The target is a cytosolic fatty-acid binding proteins domain-containing protein from Tetrapoda.

Target sequence: MDCFLGTWGLEHSENFDAYMEAVGVGFITRKAAGSLKPDVLISVDGDVYKVRTESTFKNSEFVFKLGEEFDETTADGRKTKTTVTLENGVLIQFQKWDGKESTVTREIKDGKMMTICTMGDVTCERTYIKKK

Starting nanobody, numbered sequentially along the chain: EVQLVESGGGLVQPGRSLTLSCAASGFTFIDYSFGWYRQAPGKQRELVAAIMSQVTSYADSVKGRFTISRDNAKNSIYLQMNSLRPEDTALYYCAADPPAVVNSPRYWGQGTQVTVSS

Co-folded model of the target and the binder:
């Protein structure tokens, strides 16, 4: 977990519009959201982790203990049952809502945070670089 | 019932400004994203401005000239159109997306005509 801690800025994004469409985000919203370049802030206090996303759209955050399911309201407004685990250096966020599911994985590669968003057969990749 | 009502259209000279308004009713306004579309004669309807909470997006043809805004207290959306050109002549529609709409907007206004001519 220590390698994920800090402030990360979006460097590159592939297929995010398709992922947003797959999770049910409307066309007008996707056109507005497509230009965002959020920062992701990951911190810990004891065994409680926080992932905070800051953008011109809004700031959102979720707080969790590894392996413990919690209620999440996503930035796009889904209310999910979410569990975050750490497996072989990969931070795995599993979200369930309305009989659907999505996975967001985070992994540090070459000093960058590689984020993979998956919904069904749709895969989005977003690359973050460390900021101070 | 859900309603979007546009107003503020008219005939204006090139280089002038015009403000369009869209009054929304029959739904929880704050949860929606809104857009202004336009349709010129013989052309497809196009999204020219979008707003999601405080985030905005514009078509390249209007960027720097048009500003979309919203007033949550008045359930209203606005389009400030500056430096108008003859090619901005079109029927302008207010449109609304609920959070879980995949393709086109679910709700449309009837439109307000903007004509830019000498």
């Amino acid at each position: 977990m220590d390698c994920f801690l800090g402030t990360w800025g979006l460097e590159h994004s592939e297929n995010f519009d398709a992922y947003m469409e797959a999770v049910g985000v409307g066309f007008i919203t996707r056109k507005a959201a497509g230009s965002l370049k959020p920062d992701v802030l990951i911190s810990v206090d004891g065994d409680v982790y926080k992932v905070r996303t800051e953008s011109t759209f809004k700031n959102s955050e979720f707080v969790f203990k590894l392996g413990e399911e919690f209620d999440e309201t996503t930035a796009d407004g889904r209310k999910t049952k979410t569990t975050v685990t750490l497996e072989n250096g990969v931070l795995i966020q599993f979200q369930k809502w309305d009989g659907k599911e999505s996975t967001v994985t985070r992994e540090i590669k070459d000093g960058k945070m590689m984020t993979i968003c998956t919904m069904g057969d749709v895969t989005c990749e977003r690359t973050y670089i460390k900021k101070k | 019932e859900v309603q979007l009502v546009e107003s503020g259209g008219g005939l204006v000279q090139p280089g002038r400004s015009l403000t369009l308004s869209c009054a929304a009713s029959g739904f929880t306004f704050i949860d929606y994203s809104f857009g202004w579309y336009r349709q010129a004669p013989g052309k497809q309807r196009e999204l020219v401005a979008a707003i999601m909470s405080q985030v905005t997006s514009y078509a390249d043809s209007v960027k720097g000239r048009f500003t979309i805004s919203r007033d949550n207290a008045k359930n209203s959306i606005y389009l400030q159109m500056n430096s108008l050109r003859p090619e901005d002549t079109a029927l302008y529609y207010c449109a609304a997306d609920p959070p879980a709409v995949v393709n086109s907007p679910r709700y449309w206004g009837q439109g307000t005509q903007v004509t830019v001519s000498s």

Every structure and binding outcome described here comes from computation, not from experiment.

## Candidate 1: M52T

The M52T mutation in CDR2 gives a poorer predicted binder than the starting design. The binder's Met52 rests against Ala32 and Ala33 on a target helix and Phe57 on a target loop. With threonine there, no reliable bound arrangement is found. A short, branched, partly polar side chain probably cannot cover this hydrophobic patch as methionine does, and Met52 stays.

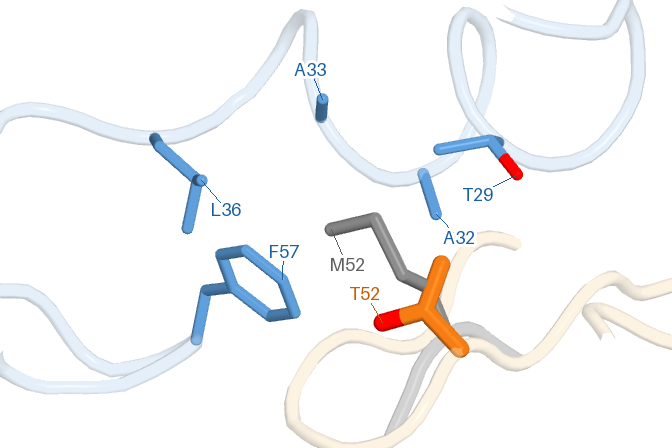
M52T laid onto the earlier design's pose, with the old side chain in gray, the new one in orange and target residues Thr29, Ala32, Ala33, Leu36 and Phe57 in blue. The close-ups each come from a single predicted structure, whose polar contacts are dashed; the description keeps to bonds found in a majority of the models.

## Candidate 2: S53G

S53G, at the next CDR2 position, is computed to be favorable. The binder's Ser53 lies against target Phe57, whereas glycine only grazes it. Elsewhere, the binder's Asp97 gains a hydrogen bond to the backbone of target Thr29, and its Ser33 loses contact with target Ile28. Removing the side chain may let the loop relax and the nanobody settle differently against the helix. This candidate becomes the best design so far.

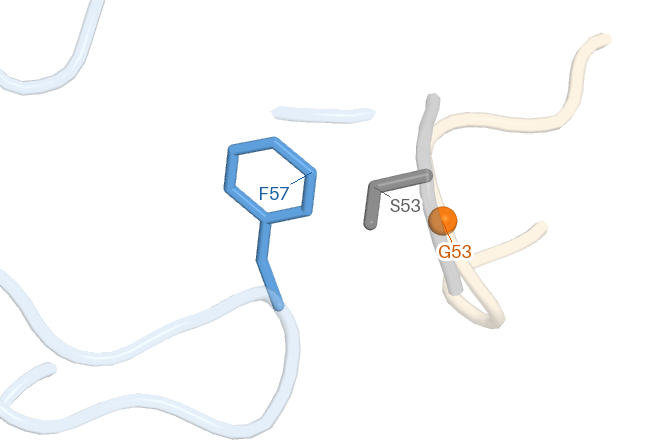
S53G beside target Phe57.

## Candidate 3: D97S

With D97S in CDR3, the nanobody is a far poorer predicted binder, so Asp97 is retained. The aspartate sits against target Gly26 and Ile28 and forms hydrogen bonds to the target backbone at Phe27, Ile28 and Thr29, as well as to the Thr29 side chain. Serine loses these bonds and only brushes Ile28 and Thr29. A new contact between the binder's Tyr37 and target Phe27 does not compensate.

These target residues lie at the start of a helix, where backbone NH groups lack partners within the helix and the local potential tends to be positive. A carboxylate is well suited to cap such a site, and losing that cap is the likely reason for the large drop.

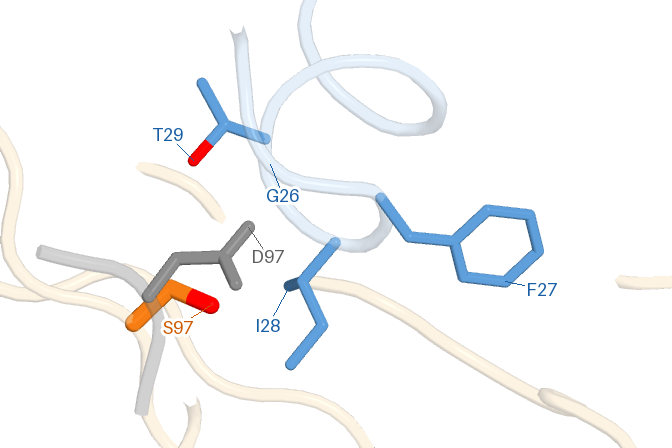
D97S with target Gly26, Phe27, Ile28 and Thr29.

## Candidate 4: S57Y and D97E

Together, S57Y in CDR2 and D97E in CDR3 outperform the best design so far in silico. At binder position 57, serine's hydrogen bond to the backbone of target Lys31 gives way to a tyrosine lying against that residue. The binder's Glu97 keeps the contacts that aspartate makes from target Gly26 through Thr29, and its Arg106 now meets target Ile28.

An aromatic ring suits the long aliphatic part of lysine, and glutamate's extra methylene may let the carboxylate reach the helix more comfortably. Either could explain the gain, so the credit belongs to the pair. Both mutations are carried forward.

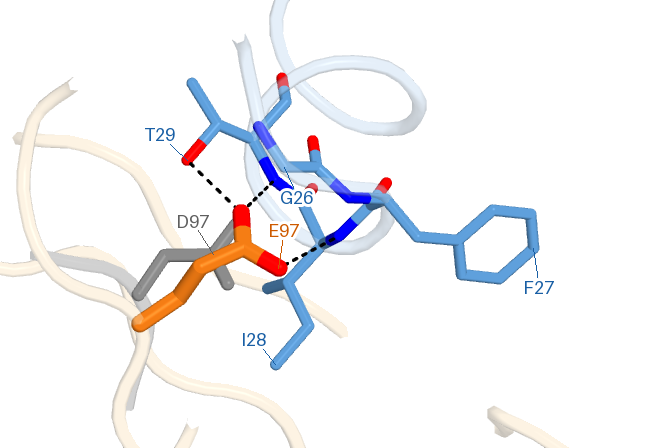
D97E next to target Gly26, Phe27, Ile28 and Thr29.

## Candidate 5: P99Y

P99Y in CDR3 makes a better predicted binder. The binder's Pro99 has only a glancing contact with target Asp76, while tyrosine settles against target Phe57. Meanwhile, the binder's Leu47 loses its contact with target Ile28. The gain could come from bringing aromatic rings together, from freeing the loop of proline's backbone restriction, or from both. The best design so far now carries S53G, S57Y, D97E and P99Y.

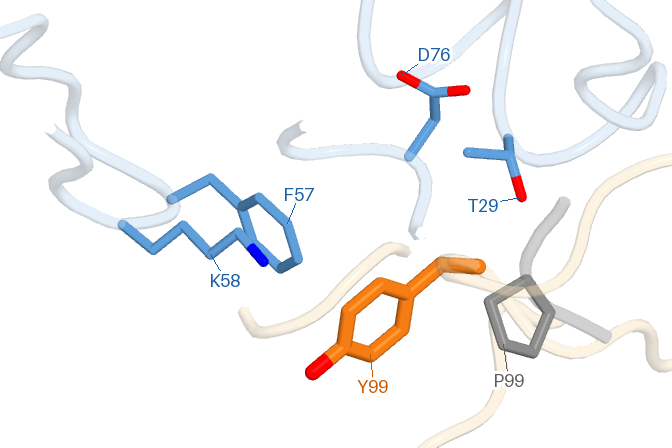
P99Y among target Thr29, Phe57, Lys58 and Asp76.

## Candidate 6: V102E

V102E in CDR3 leaves predicted binding about the same and is not kept. Neither valine nor glutamate makes a lasting contact with the target, so the added charge presumably faces solvent, with little to attract or repel.

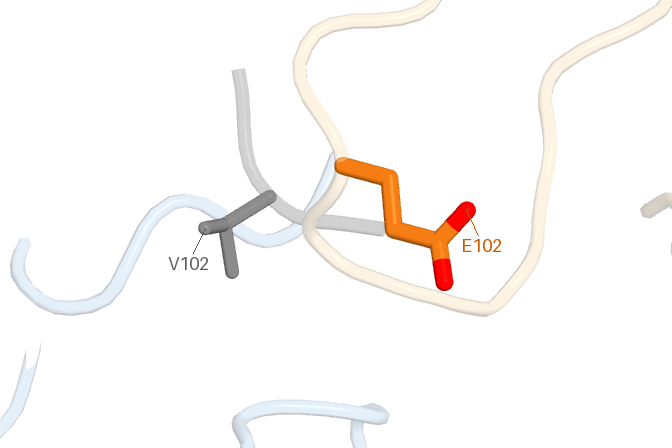
V102E with the old binder laid onto the new pose and no target residue near enough to draw.

## Candidate 7: N103D

The neighboring mutation N103D is computed to be neutral. Asparagine and aspartate are similar in shape, and neither engages the target consistently from this CDR3 position. A carboxylate apparently adds little without a partner to receive it. The binder keeps Asn103.

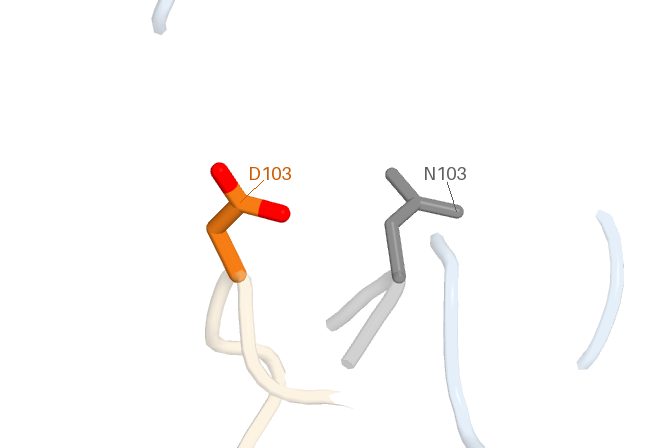
N103D with the old binder laid onto the new pose, too far from any target residue for one to be drawn.

## Candidate 8: V102H

In silico, V102H performs about as well as the best design so far. Where the binder's valine has no steady partner, histidine reaches target Gly24, Val25, Asp76, Gly77 and Arg78, and forms hydrogen bonds to both the backbone and the side chain of Asp76.

These contacts do not explain the flat outcome. The cost of stripping water from polar groups or ordering the loop may offset them. A larger modelled interface need not be a better one, and Val102 stays.

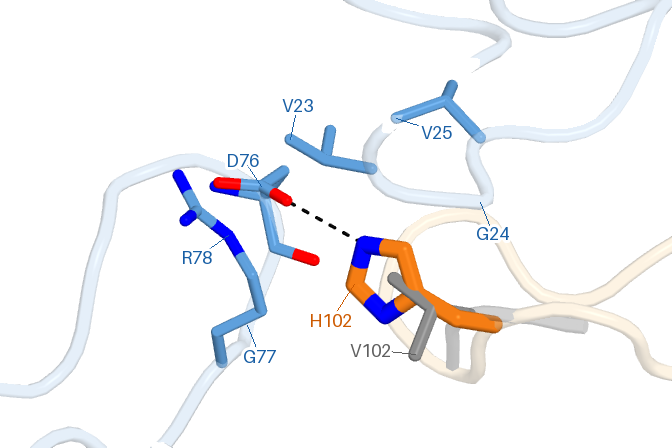
V102H with target Val23, Gly24, Val25, Asp76, Gly77 and Arg78.

## Candidate 9: G35M and V102Q

Combining G35M in CDR1 with V102Q in CDR3 is computed to be strongly unfavorable, and neither is kept. Beforehand, the binder's Gly35 just reaches target Ile28 and its Val102 has no regular contact. Afterward, the nanobody cannot be placed on the target with confidence.

Position 102 has tolerated both glutamate and histidine, so suspicion falls on methionine crowding a space that glycine leaves open. This remains an inference, because the mutations arrive together.

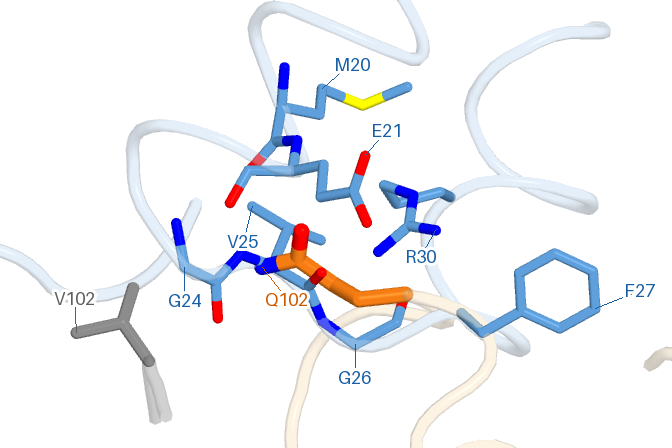
V102Q laid onto the earlier design's pose, near target Met20, Glu21, Gly24, Val25, Gly26, Phe27 and Arg30.

## Candidate 10: E97V

E97V underperforms by a wide margin in silico. The binder's Glu97 bonds to the backbone of target Phe27, Ile28 and Thr29, whereas the valine variant yields no dependable complex. Valine is short and has no side-chain hydrogen-bond acceptor, so it would probably leave the start of the helix without a partner. Glu97 remains.

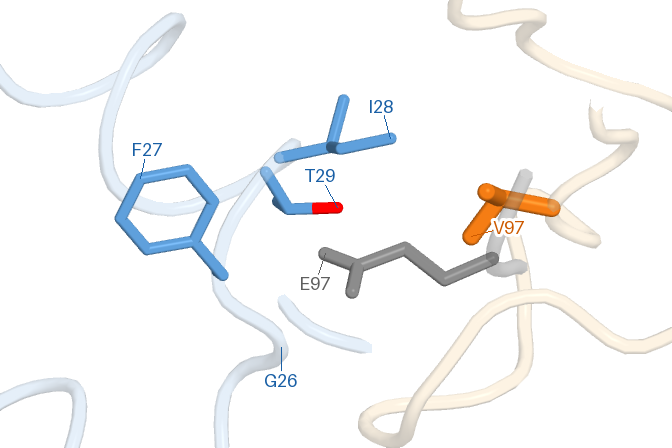
E97V beside target Gly26, Phe27, Ile28 and Thr29.

## Candidate 11: E97H

The E97H candidate is a much poorer predicted binder and is set aside. Its placement on the target is too uncertain for new contacts to be read. Histidine can form hydrogen bonds, but its bulky ring has neither the negative charge nor the forked shape of a carboxylate. Polarity alone seems insufficient to replace glutamate's grip on the target backbone.

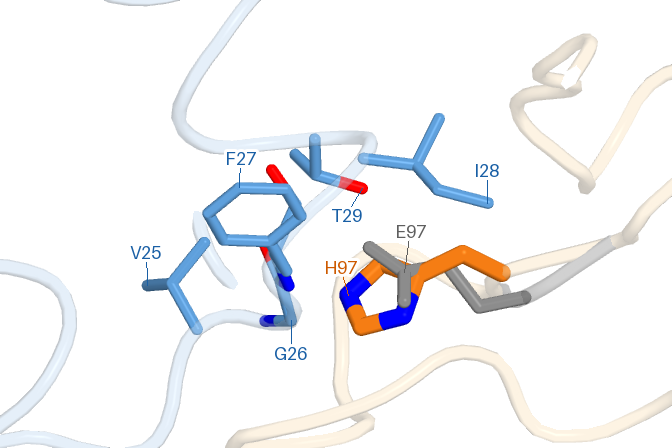
E97H laid onto the earlier design's pose, with target residues Val25 through Thr29.

## Candidate 12: F34Y and E97S

F34Y in CDR1, paired with E97S, is computed to be unfavorable. Binder residue 34 only skims target Ile28, whether it is phenylalanine or tyrosine. The binder's Ser97 gives up glutamate's hydrogen bonds and retains just a faint contact with Ile28.

The missing carboxylate is the likelier cause, as with D97S, although the effect of F34Y is not isolated. Neither mutation goes forward.

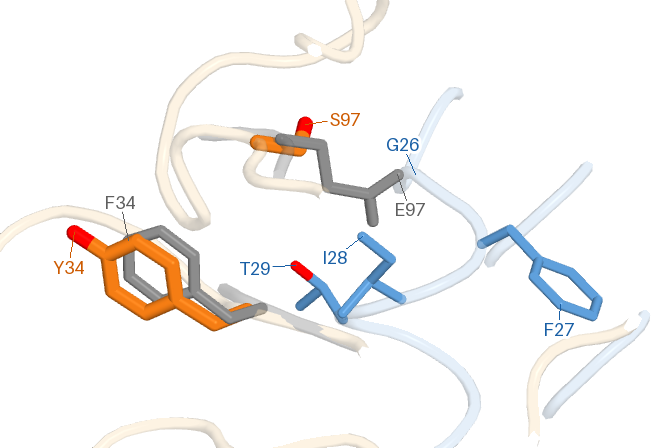
E97S and F34Y with target Gly26, Phe27, Ile28 and Thr29.

## Candidate 13: Y99F

Y99F gives an essentially equivalent predicted binder. Phenylalanine leans on target Phe57 as tyrosine does, which suggests that the hydroxyl group contributes little here. The best design so far keeps Tyr99.

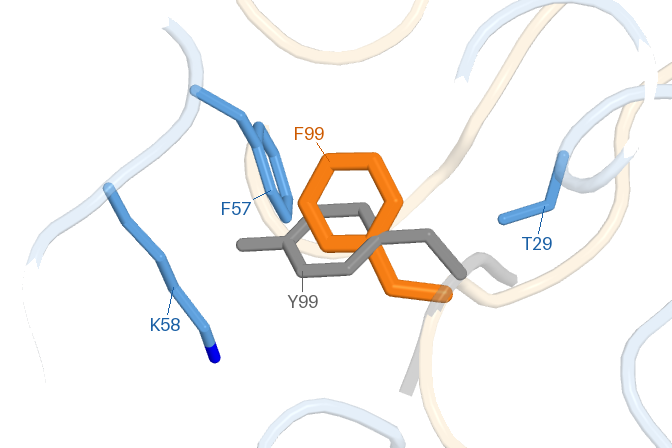
Y99F near target Thr29, Phe57 and Lys58.

## Candidate 14: M52L and Y99S

With M52L and Y99S together, predicted binding hardly changes, and the pair is not adopted. The binder's Leu52 covers the same target residues as methionine: Thr29, Ala32, Ala33 and Phe57. Its Ser99 loses the packing against Phe57 and only grazes target Thr29 and Asp76, while its Tyr57 gains contact with target Ala32.

Unlike threonine, leucine seems large and nonpolar enough for the patch. As for position 99, either the other changes compensate for the lost ring, or much of the benefit of P99Y comes from removing proline.

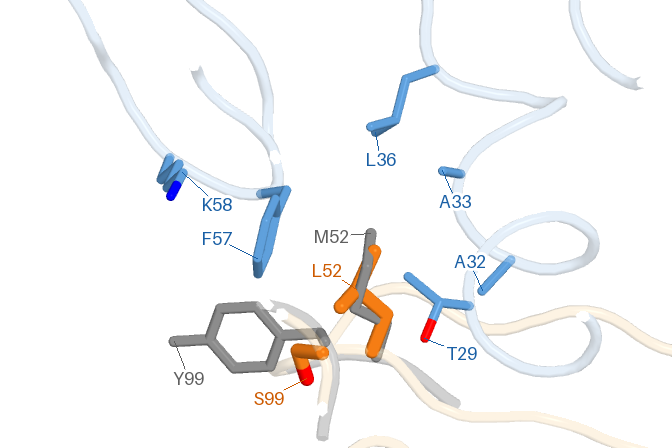
M52L and Y99S with target Thr29, Ala32, Ala33, Leu36, Phe57 and Lys58.

## Candidate 15: Y57A and Y99S

The candidate carrying Y57A and Y99S roughly matches the best design so far in silico. The binder's Tyr57 rests on target Lys31 and its Tyr99 on target Phe57. Their replacements make only light contact, alanine with target Lys31 and Ala32, and serine with target Thr29 and Phe57.

The contacts alone would suggest a loss. Its absence implies that neither ring is essential, and it strengthens the idea that position 99 mainly benefits from not being proline. With no gain from the change, both tyrosines stay.

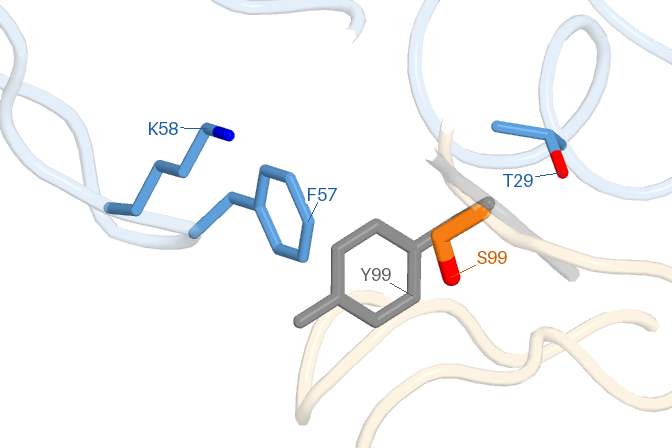
Y99S beside target Thr29, Phe57 and Lys58.

## Candidate 16: G35Y

G35Y in CDR1 produces a far poorer predicted binder. The binder's Gly35 lies just within reach of target Ile28, and with tyrosine there, no trustworthy bound structure emerges. This time the effect belongs to position 35 alone. A large side chain probably takes up room that the target helix needs, which would also fit the candidate containing G35M. Gly35 is retained.

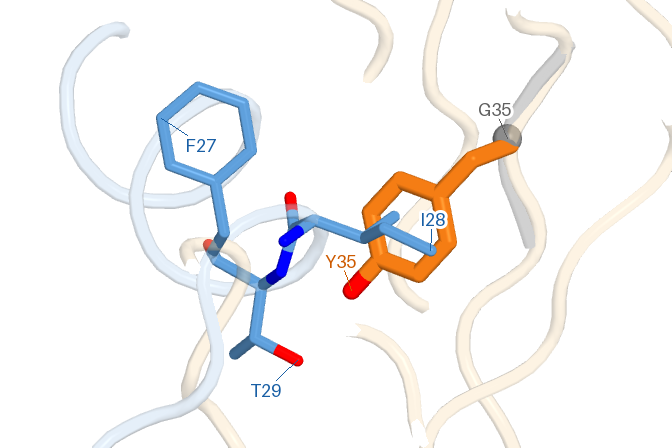
G35Y laid onto the earlier design's pose, with target Phe27, Ile28 and Thr29.

## Candidate 17: G53A and E97D

The combination of G53A and E97D underperforms in silico and is not carried forward. The binder's Ala53 presses against target Phe57, which glycine only skims, and its Val101 gains contact with target Val23. Its Asp97 still lies against target Gly26 and Ile28 and bonds to the backbone of Phe27 and Ile28, but it lacks glutamate's bonds to Thr29.

Aspartate does bond to Thr29 in the earlier design with Gly53, so its shorter reach is unlikely to be the whole explanation. A side chain at binder position 53 may shift the fit enough to leave aspartate's cap incomplete, though the effects cannot be separated here.

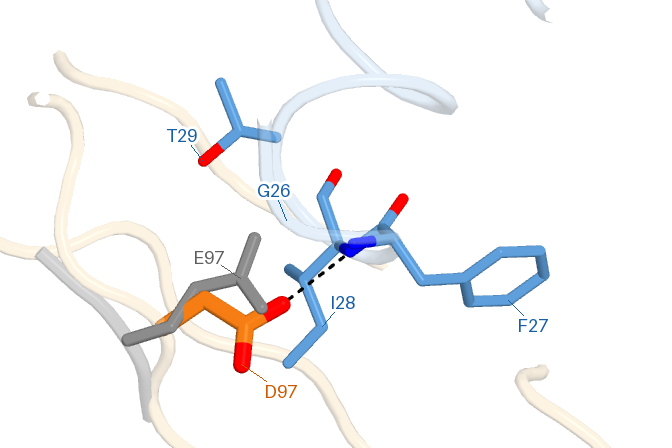
E97D with target Gly26, Phe27, Ile28 and Thr29.

## What the predictions favor

The best design overall is candidate 5, which carries S53G, S57Y, D97E and P99Y. It is a far better predicted binder than the starting design, and its interface is modelled with confidence.

Final sequence: EVQLVESGGGLVQPGRSLTLSCAASGFTFIDYSFGWYRQAPGKQRELVAAIMGQVTYYADSVKGRFTISRDNAKNSIYLQMNSLRPEDTALYYCAAEPYAVVNSPRYWGQGTQVTVSS

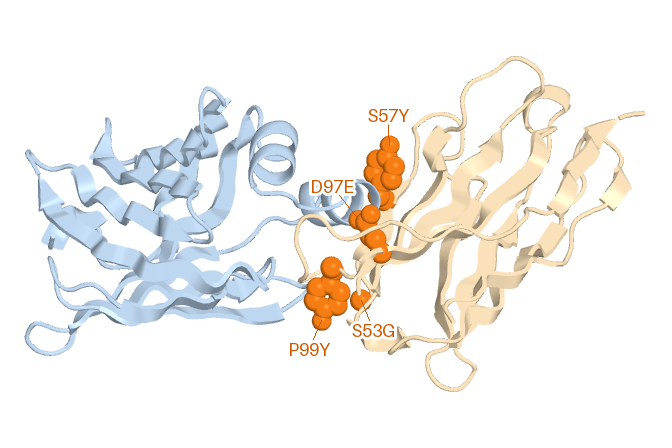
The whole final complex, with the target in pale blue, the binder in pale orange and the side chains that differ from the start as orange spheres.

Above all, the predictions favor a carboxylate at binder position 97, facing the backbone of target Phe27, Ile28 and Thr29. Both glutamate and aspartate fill this role. Designs with glutamate come out ahead, although that exchange always accompanies another mutation. Serine, valine and histidine are all disfavored.

The target's hydrophobic patch of Ala32, Ala33 and Phe57 calls for a sizable nonpolar side chain at binder position 52, meaning methionine or apparently leucine, but not threonine. The binder's Val55 extends this coverage to target Leu36. Along the target helix, the binder's Tyr37 and Arg106 meet Ile28, its Leu47 meets Phe27 and Lys31, and its Ser33 bonds to Thr29, though none of these supporting positions is tested by mutation.

Glycine is favored at binder positions 35 and 53, probably because it leaves room for a close fit. Tyrosines at 57 and 99 add contacts but appear replaceable by small residues, and single mutations at 102 and 103 make little difference. The changes to avoid are those that remove the acid at 97, put a short polar residue at 52, add bulk at 35 or return proline to 99.